Reshaping a nanobody against a putative sigma-54 modulation protein

The starting design is a 120-residue nanobody with no settled position on its target, a putative sigma-54 modulation protein from Wenyingzhuangia (possibly one domain of it). All structures and outcomes here come from computer prediction, and none has been confirmed by experiment.

Target: MEINFEYPNVSASDRLEAYAIEKLKNLDVKYNFLINADVYFKKENTTSDKTGAICGIRIHGNGVTFFAEASKDNFENAVLEVIKELEPQLKKKKSKLASH

Starting nanobody: QVQLQESGGGLVQAGGSLRLSCAASGSLDGILVMGWYRQAPGKEREFVAGIIGKSITIYADSVKGRFTISRDNDTVYLQMNSLKPEDTAVYYCAAARNYLPRRASFINYWGQGTQVTVSS

Residues are numbered sequentially along each chain, without an antibody numbering scheme. Mutations are always in the nanobody, and its antigen-binding loops are called CDR1, CDR2 and CDR3. Each variant is built on and compared with the incumbent, the best design up to that point.

1. What does P101L, in CDR3, do to the starting design? Result: Predicted binding is much stronger, and this variant becomes the incumbent. The nanobody now takes a defined position, yet Leu101 only grazes the target's Ile21. So light a contact hardly explains the gain. Proline restricts the backbone and lacks an amide hydrogen, so replacing it may let the loop adopt a shape that presents its other side chains better.

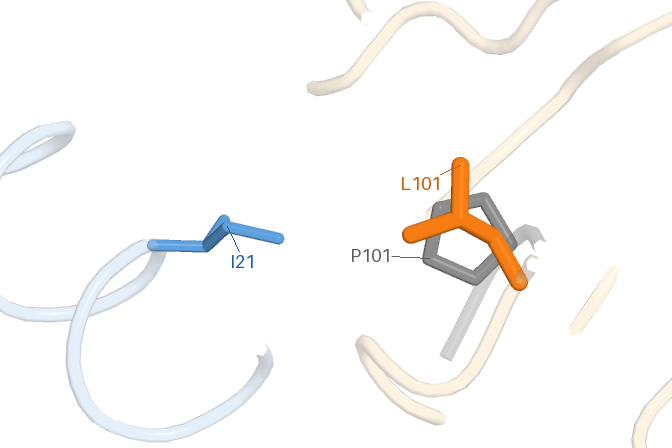
P101L beside target Ile21, with the old side chain gray, the new one orange and target residues blue. Throughout, dashed lines are the polar contacts of just the one model drawn; some don't hold up in repeat predictions, and the text doesn't count them.

2. How does Y99M, also in CDR3, compare? Result: It gives much weaker predicted binding. In the incumbent, Tyr99 lies against Ala18, Ile21, Glu22 and Lys25 on a helical face of the target. With methionine, the model finds no reliable placement for the nanobody. A flexible hydrophobic chain apparently cannot stand in for the broad, rigid ring.

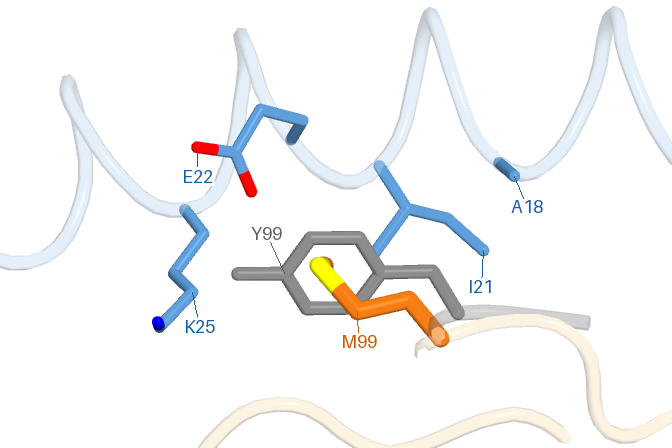
Y99M with target Ala18, Ile21, Glu22 and Lys25.

3. What follows from L100I, which moves a branch in a CDR3 side chain? Result: Predicted binding is about the same, and the incumbent stays. Leu100 rests on the target's Asp14 and Ala18, whereas Ile100 reaches only Asp14. Elsewhere, nanobody Phe106 leaves target Asp14 while nanobody Ile58 meets target Ile3. These shifts may roughly cancel.

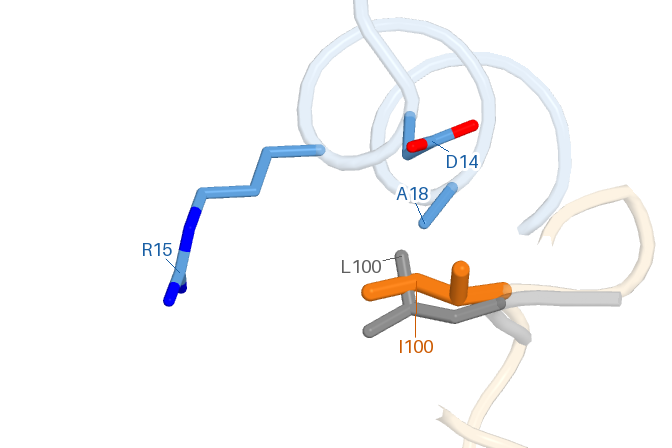
L100I with target Asp14, Arg15 and Ala18.

4. What happens when S55D and Y59K add two charges to CDR2? Result: The pair makes predicted binding weaker. Ser55 hydrogen-bonds to the target's Asp28 and, backbone to backbone, to its Met1. Asp55 keeps the backbone bond but sets a negative charge near Asp28. Lys59 replaces tyrosine's packing against target Glu2 with a salt bridge. Repulsion at position 55 is a plausible cost, although the loss of the ring at 59 could also contribute.

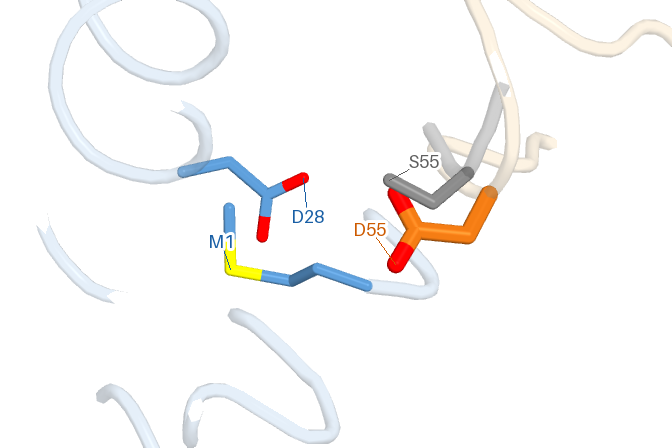
S55D with target Met1 and Asp28.

5. How does the design respond to I58L in CDR2 together with Y99D in CDR3? Result: Binding is predicted to be much weaker. Both original side chains touch the target's Ile21, and the variant has no dependable binding position. Aspartate removes the ring and would bring a negative charge toward target Glu22. That makes Y99D a likely cause, but the effect of I58L cannot be separated from it.

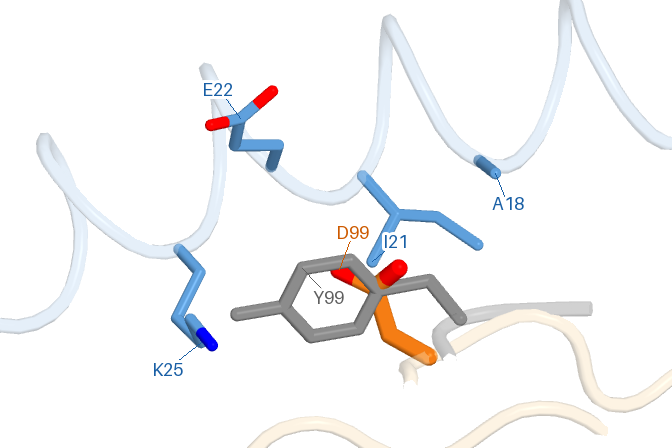
Y99D with target Ala18, Ile21, Glu22 and Lys25.

6. What is the effect of I56V, which trims one carbon from a CDR2 side chain? Result: Much stronger predicted binding makes this the new incumbent, with P101L retained. Ile56 sits among the target's Met1, Ile3, Lys25 and Asp28, where a strand meets the helical face. Val56 keeps these neighbours except Met1. Lost contact does not itself explain a gain, but the smaller group may fit this junction with less crowding.

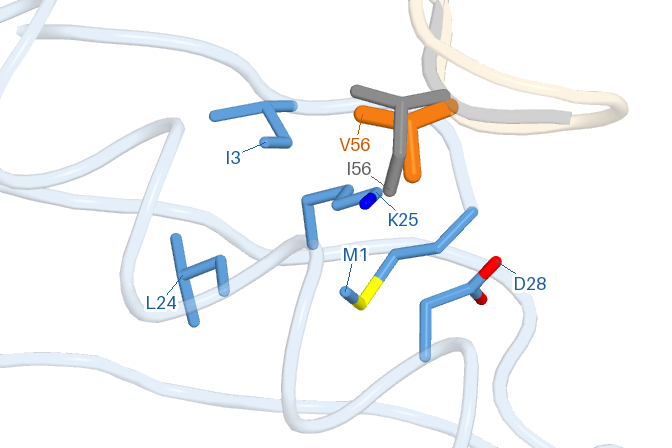
I56V with target Met1, Ile3, Leu24, Lys25 and Asp28.

7. What comes of adding a hydroxyl to CDR3 through F106Y? Result: Predicted binding is essentially unchanged, so the mutation is not kept. Like phenylalanine, Tyr106 leans on the target's Asp14, and it adds a hydrogen bond there. Nanobody Leu100 gains contact with target Arg15, and nanobody Arg102 shifts its packing from target Glu17 to Asp14. The new bond may merely replace bonds that the partners would otherwise make with water.

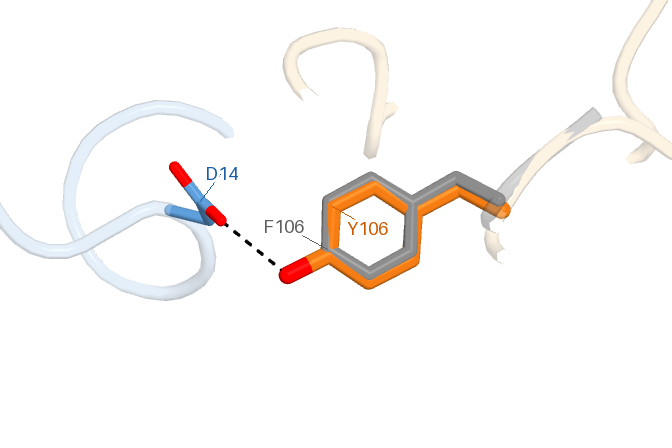
F106Y with target Asp14.

8. How does L100E, placing an acid in CDR3, fare? Result: The prediction is for much weaker binding. Leu100 covers the target's Asp14 and Ala18, and with glutamate the nanobody no longer docks convincingly. Although target Arg15 is nearby, the likely problem is a carboxylate beside Asp14, compounded by the loss of a nonpolar cover for Ala18.

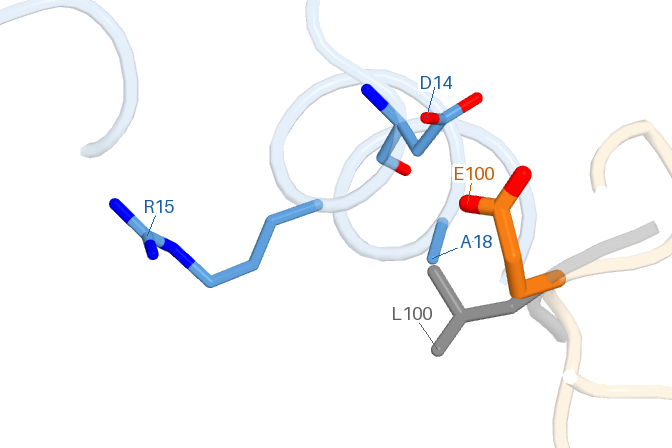
L100E laid onto the incumbent's pose, with target Asp14, Arg15 and Ala18.

9. What do S55V in CDR2 and Y99R in CDR3 do together? Result: They leave predicted binding much weaker. The modelled complex becomes uncertain. Valine has no hydroxyl to continue Ser55's bond to target Asp28. Arginine could in principle pair with target Glu22, but it gives up the ring that lies over Ala18 and Ile21. Either mutation, or both, could be responsible.

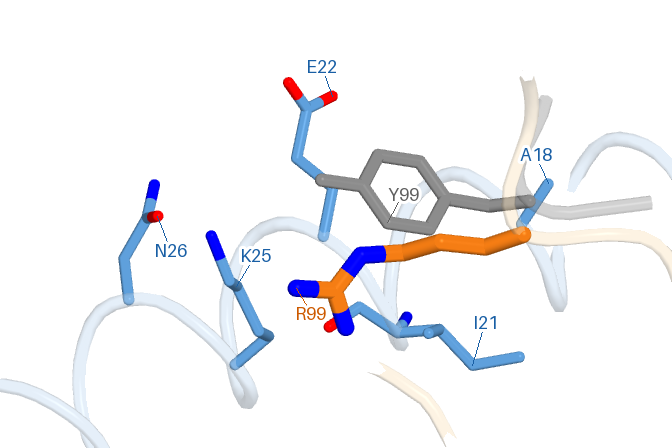
Y99R laid onto the incumbent's pose, with target Ala18, Ile21, Glu22, Lys25 and Asn26.

10. What about Y99H, which puts a different aromatic ring in CDR3? Result: Predicted binding becomes much weaker. Tyr99's contacts with the target's Ala18, Ile21 and Glu22 give way to an unresolved pose. Histidine is smaller and more polar, which suggests that this patch needs ring size and nonpolar surface as well as flatness.

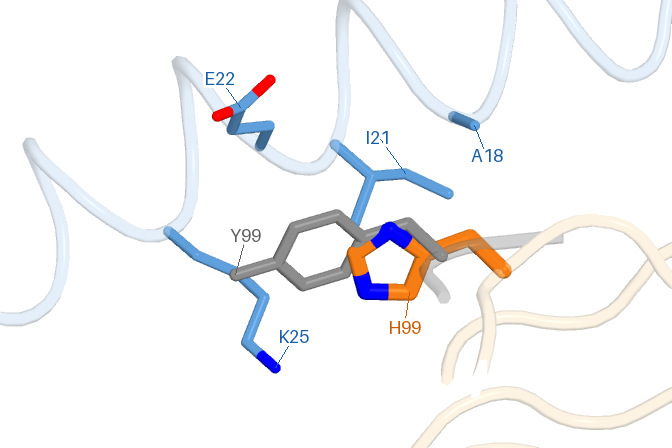
Y99H with target Ala18, Ile21, Glu22 and Lys25.

11. How does enlarging a CDR2 ring with Y59W turn out? Result: This variant has much weaker predicted binding. Both Tyr59 and Trp59 lie against Glu2 on the target's strand, so the contacts do not account for the drop. The bulkier indole may fit poorly, or the tyrosine hydroxyl may be missed.

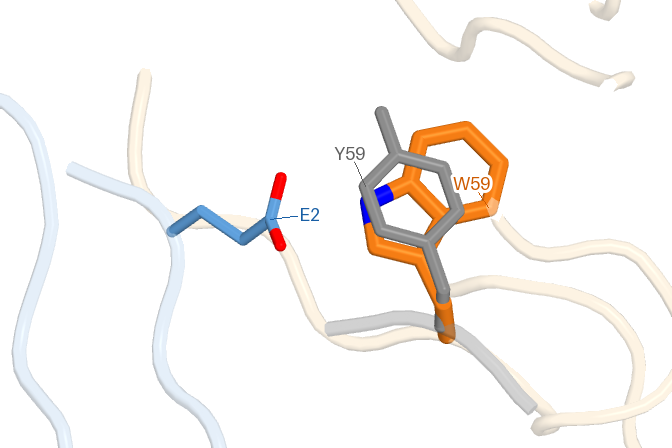
Y59W with target Glu2.

12. What does the neutral amide of Y99Q do in CDR3? Result: Much weaker binding is predicted. Without Tyr99 against the target's Ala18, Ile21 and Glu22, the nanobody again lacks a trustworthy placement. Methionine, histidine and glutamine have each had this effect alone, so the simplest inference is that tyrosine's large ring anchors the loop.

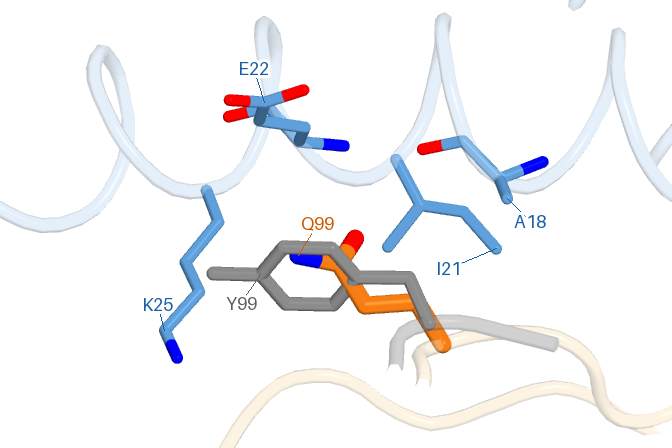
Y99Q with target Ala18, Ile21, Glu22 and Lys25.

13. Where does combining I52W and T57V in CDR2 lead? Result: Together they make predicted binding much weaker. Ile52 touches the target's Ile21 and Lys25, while Trp52 retains only Ile21. Val57 preserves threonine's backbone hydrogen bonds to target Met1 and Ile3 and adds contact with Glu2. Nanobody Ile58 gains target Phe5, but nanobody Tyr99 loses target Ile21. The large tryptophan may be displacing Tyr99, though neither mutation is tested alone.

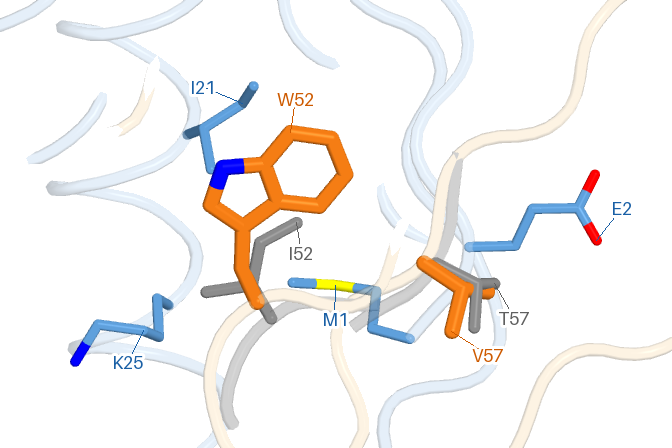
T57V and I52W with target Met1, Glu2, Ile21 and Lys25.

14. What changes with M34L in CDR1 and N98S in CDR3? Result: Predicted binding is stronger, and both mutations join P101L and I56V in the incumbent. Neither position has a persistent contact with the target before or after, so the interface offers no direct explanation. Better internal packing or loop support is possible, and the credit belongs to the pair.

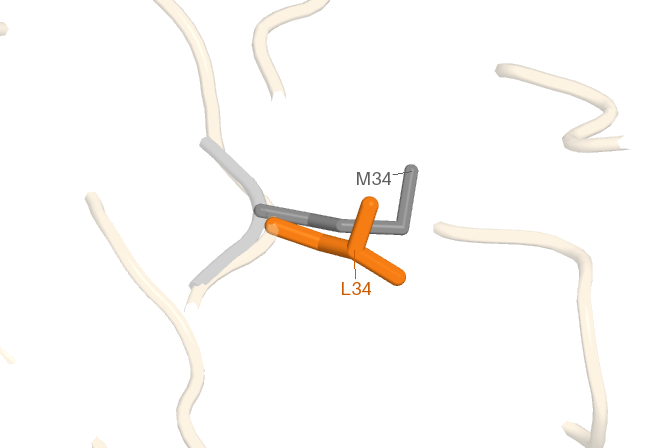
M34L, with no target residue close enough to be drawn.

15. How does shortening a CDR3 side chain with L100V play out? Result: It yields weaker predicted binding. Leu100 now spans the target's Asp14, Arg15 and Ala18, but Val100 touches only Asp14. Nanobody Phe106 also loses target Asp14, while nanobody Ile58 and Tyr99 pick up target Ile3 and Lys25 respectively. Isoleucine lost Ala18 at no clear cost in an earlier design, so valine's smaller nonpolar bulk may matter more than any single contact.

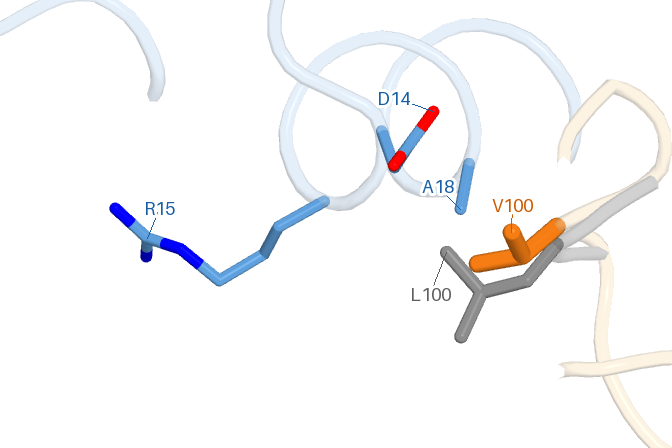
L100V with target Asp14, Arg15 and Ala18.

16. What happens with the neighbouring CDR2 mutations T57Y and I58A? Result: Predicted binding is much weaker than the incumbent's. Thr57 pairs its backbone with the target's Met1 and Ile3, Ile58 presses on target Ile21, and the variant has no well-defined pose. Alanine probably leaves a gap beside Ile21, and tyrosine may disturb the strand pairing. Their separate shares are unknown.

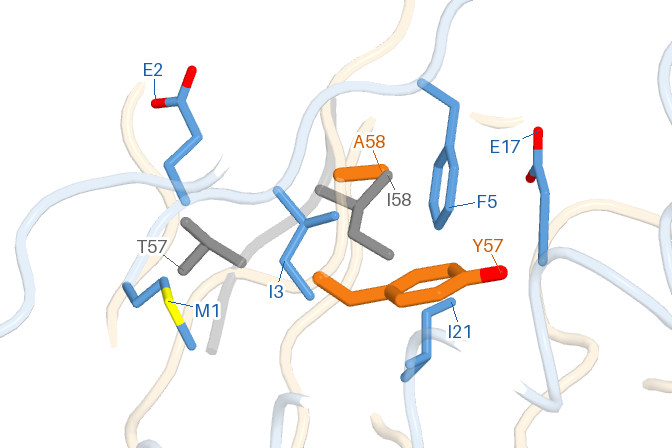
T57Y and I58A laid onto the incumbent's pose, with target Met1, Glu2, Ile3, Phe5, Glu17 and Ile21.

17. What does R103N, removing a positive charge from CDR3, bring? Result: The model predicts weaker binding. Arg103's salt bridge with the target's Asp14 becomes a hydrogen bond from Asn103. Nanobody Phe106 also loses Asp14, while nanobody Ile58 gains target Ile3. A short neutral amide seems a poorer partner for this acid than a long, positively charged side chain.

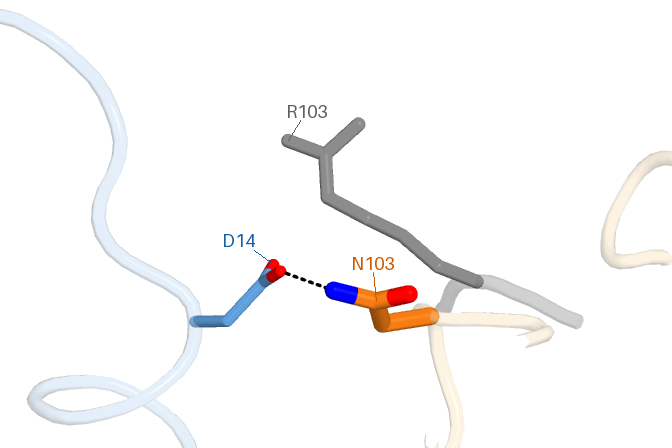
R103N with target Asp14.

The best design overall is variant 14, which carries M34L, I56V, N98S and P101L. It has a confidently modelled interface and much stronger predicted binding than the start.

Final nanobody: QVQLQESGGGLVQAGGSLRLSCAASGSLDGILVLGWYRQAPGKEREFVAGIIGKSVTIYADSVKGRFTISRDNDTVYLQMNSLKPEDTAVYYCAAARSYLLRRASFINYWGQGTQVTVSS

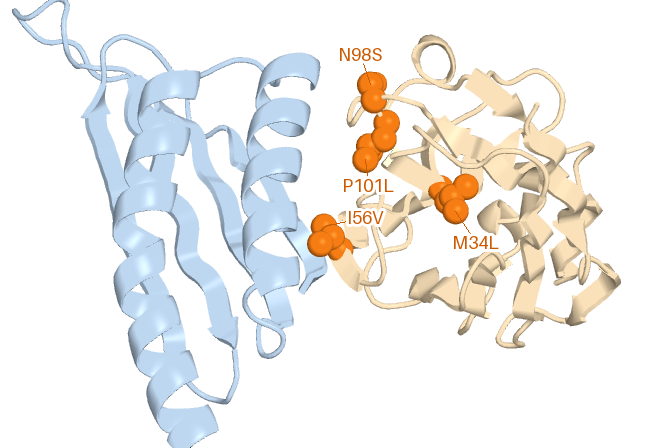
The whole final complex, with the target pale blue, the nanobody pale orange and side chains that differ from the start as orange spheres.

The predictions favor a binder that holds both the target's first strand and its helical face. Along the strand, nanobody Ser55 and Thr57 make backbone hydrogen bonds, Tyr59 rests on target Glu2, and framework Lys64 hydrogen-bonds to target Asn4. Ser55 also offers a small, neutral donor to target Asp28. Compact aliphatic side chains suit the space alongside, with valine preferred to isoleucine at 56 and with Ile52 and Ile58 against target Ile21.

On the helical face, the predictions favor tyrosine at nanobody position 99, leucine or isoleucine at 100, and phenylalanine or tyrosine at 106. Nanobody Arg102 and Arg103 supply positive partners for target Glu17 and Asp14 respectively. Leucine is preferred to proline at 101, and Leu34 with Ser98 helps as a pair, all apparently by indirect means.

The predictions argue against replacing Tyr99, putting glutamate or valine at 100, using tryptophan at 59, or swapping Arg103 for asparagine. An acid at 55, great bulk at 52 or 57, and alanine at 58 also look unfavorable, though that evidence comes only from paired mutations.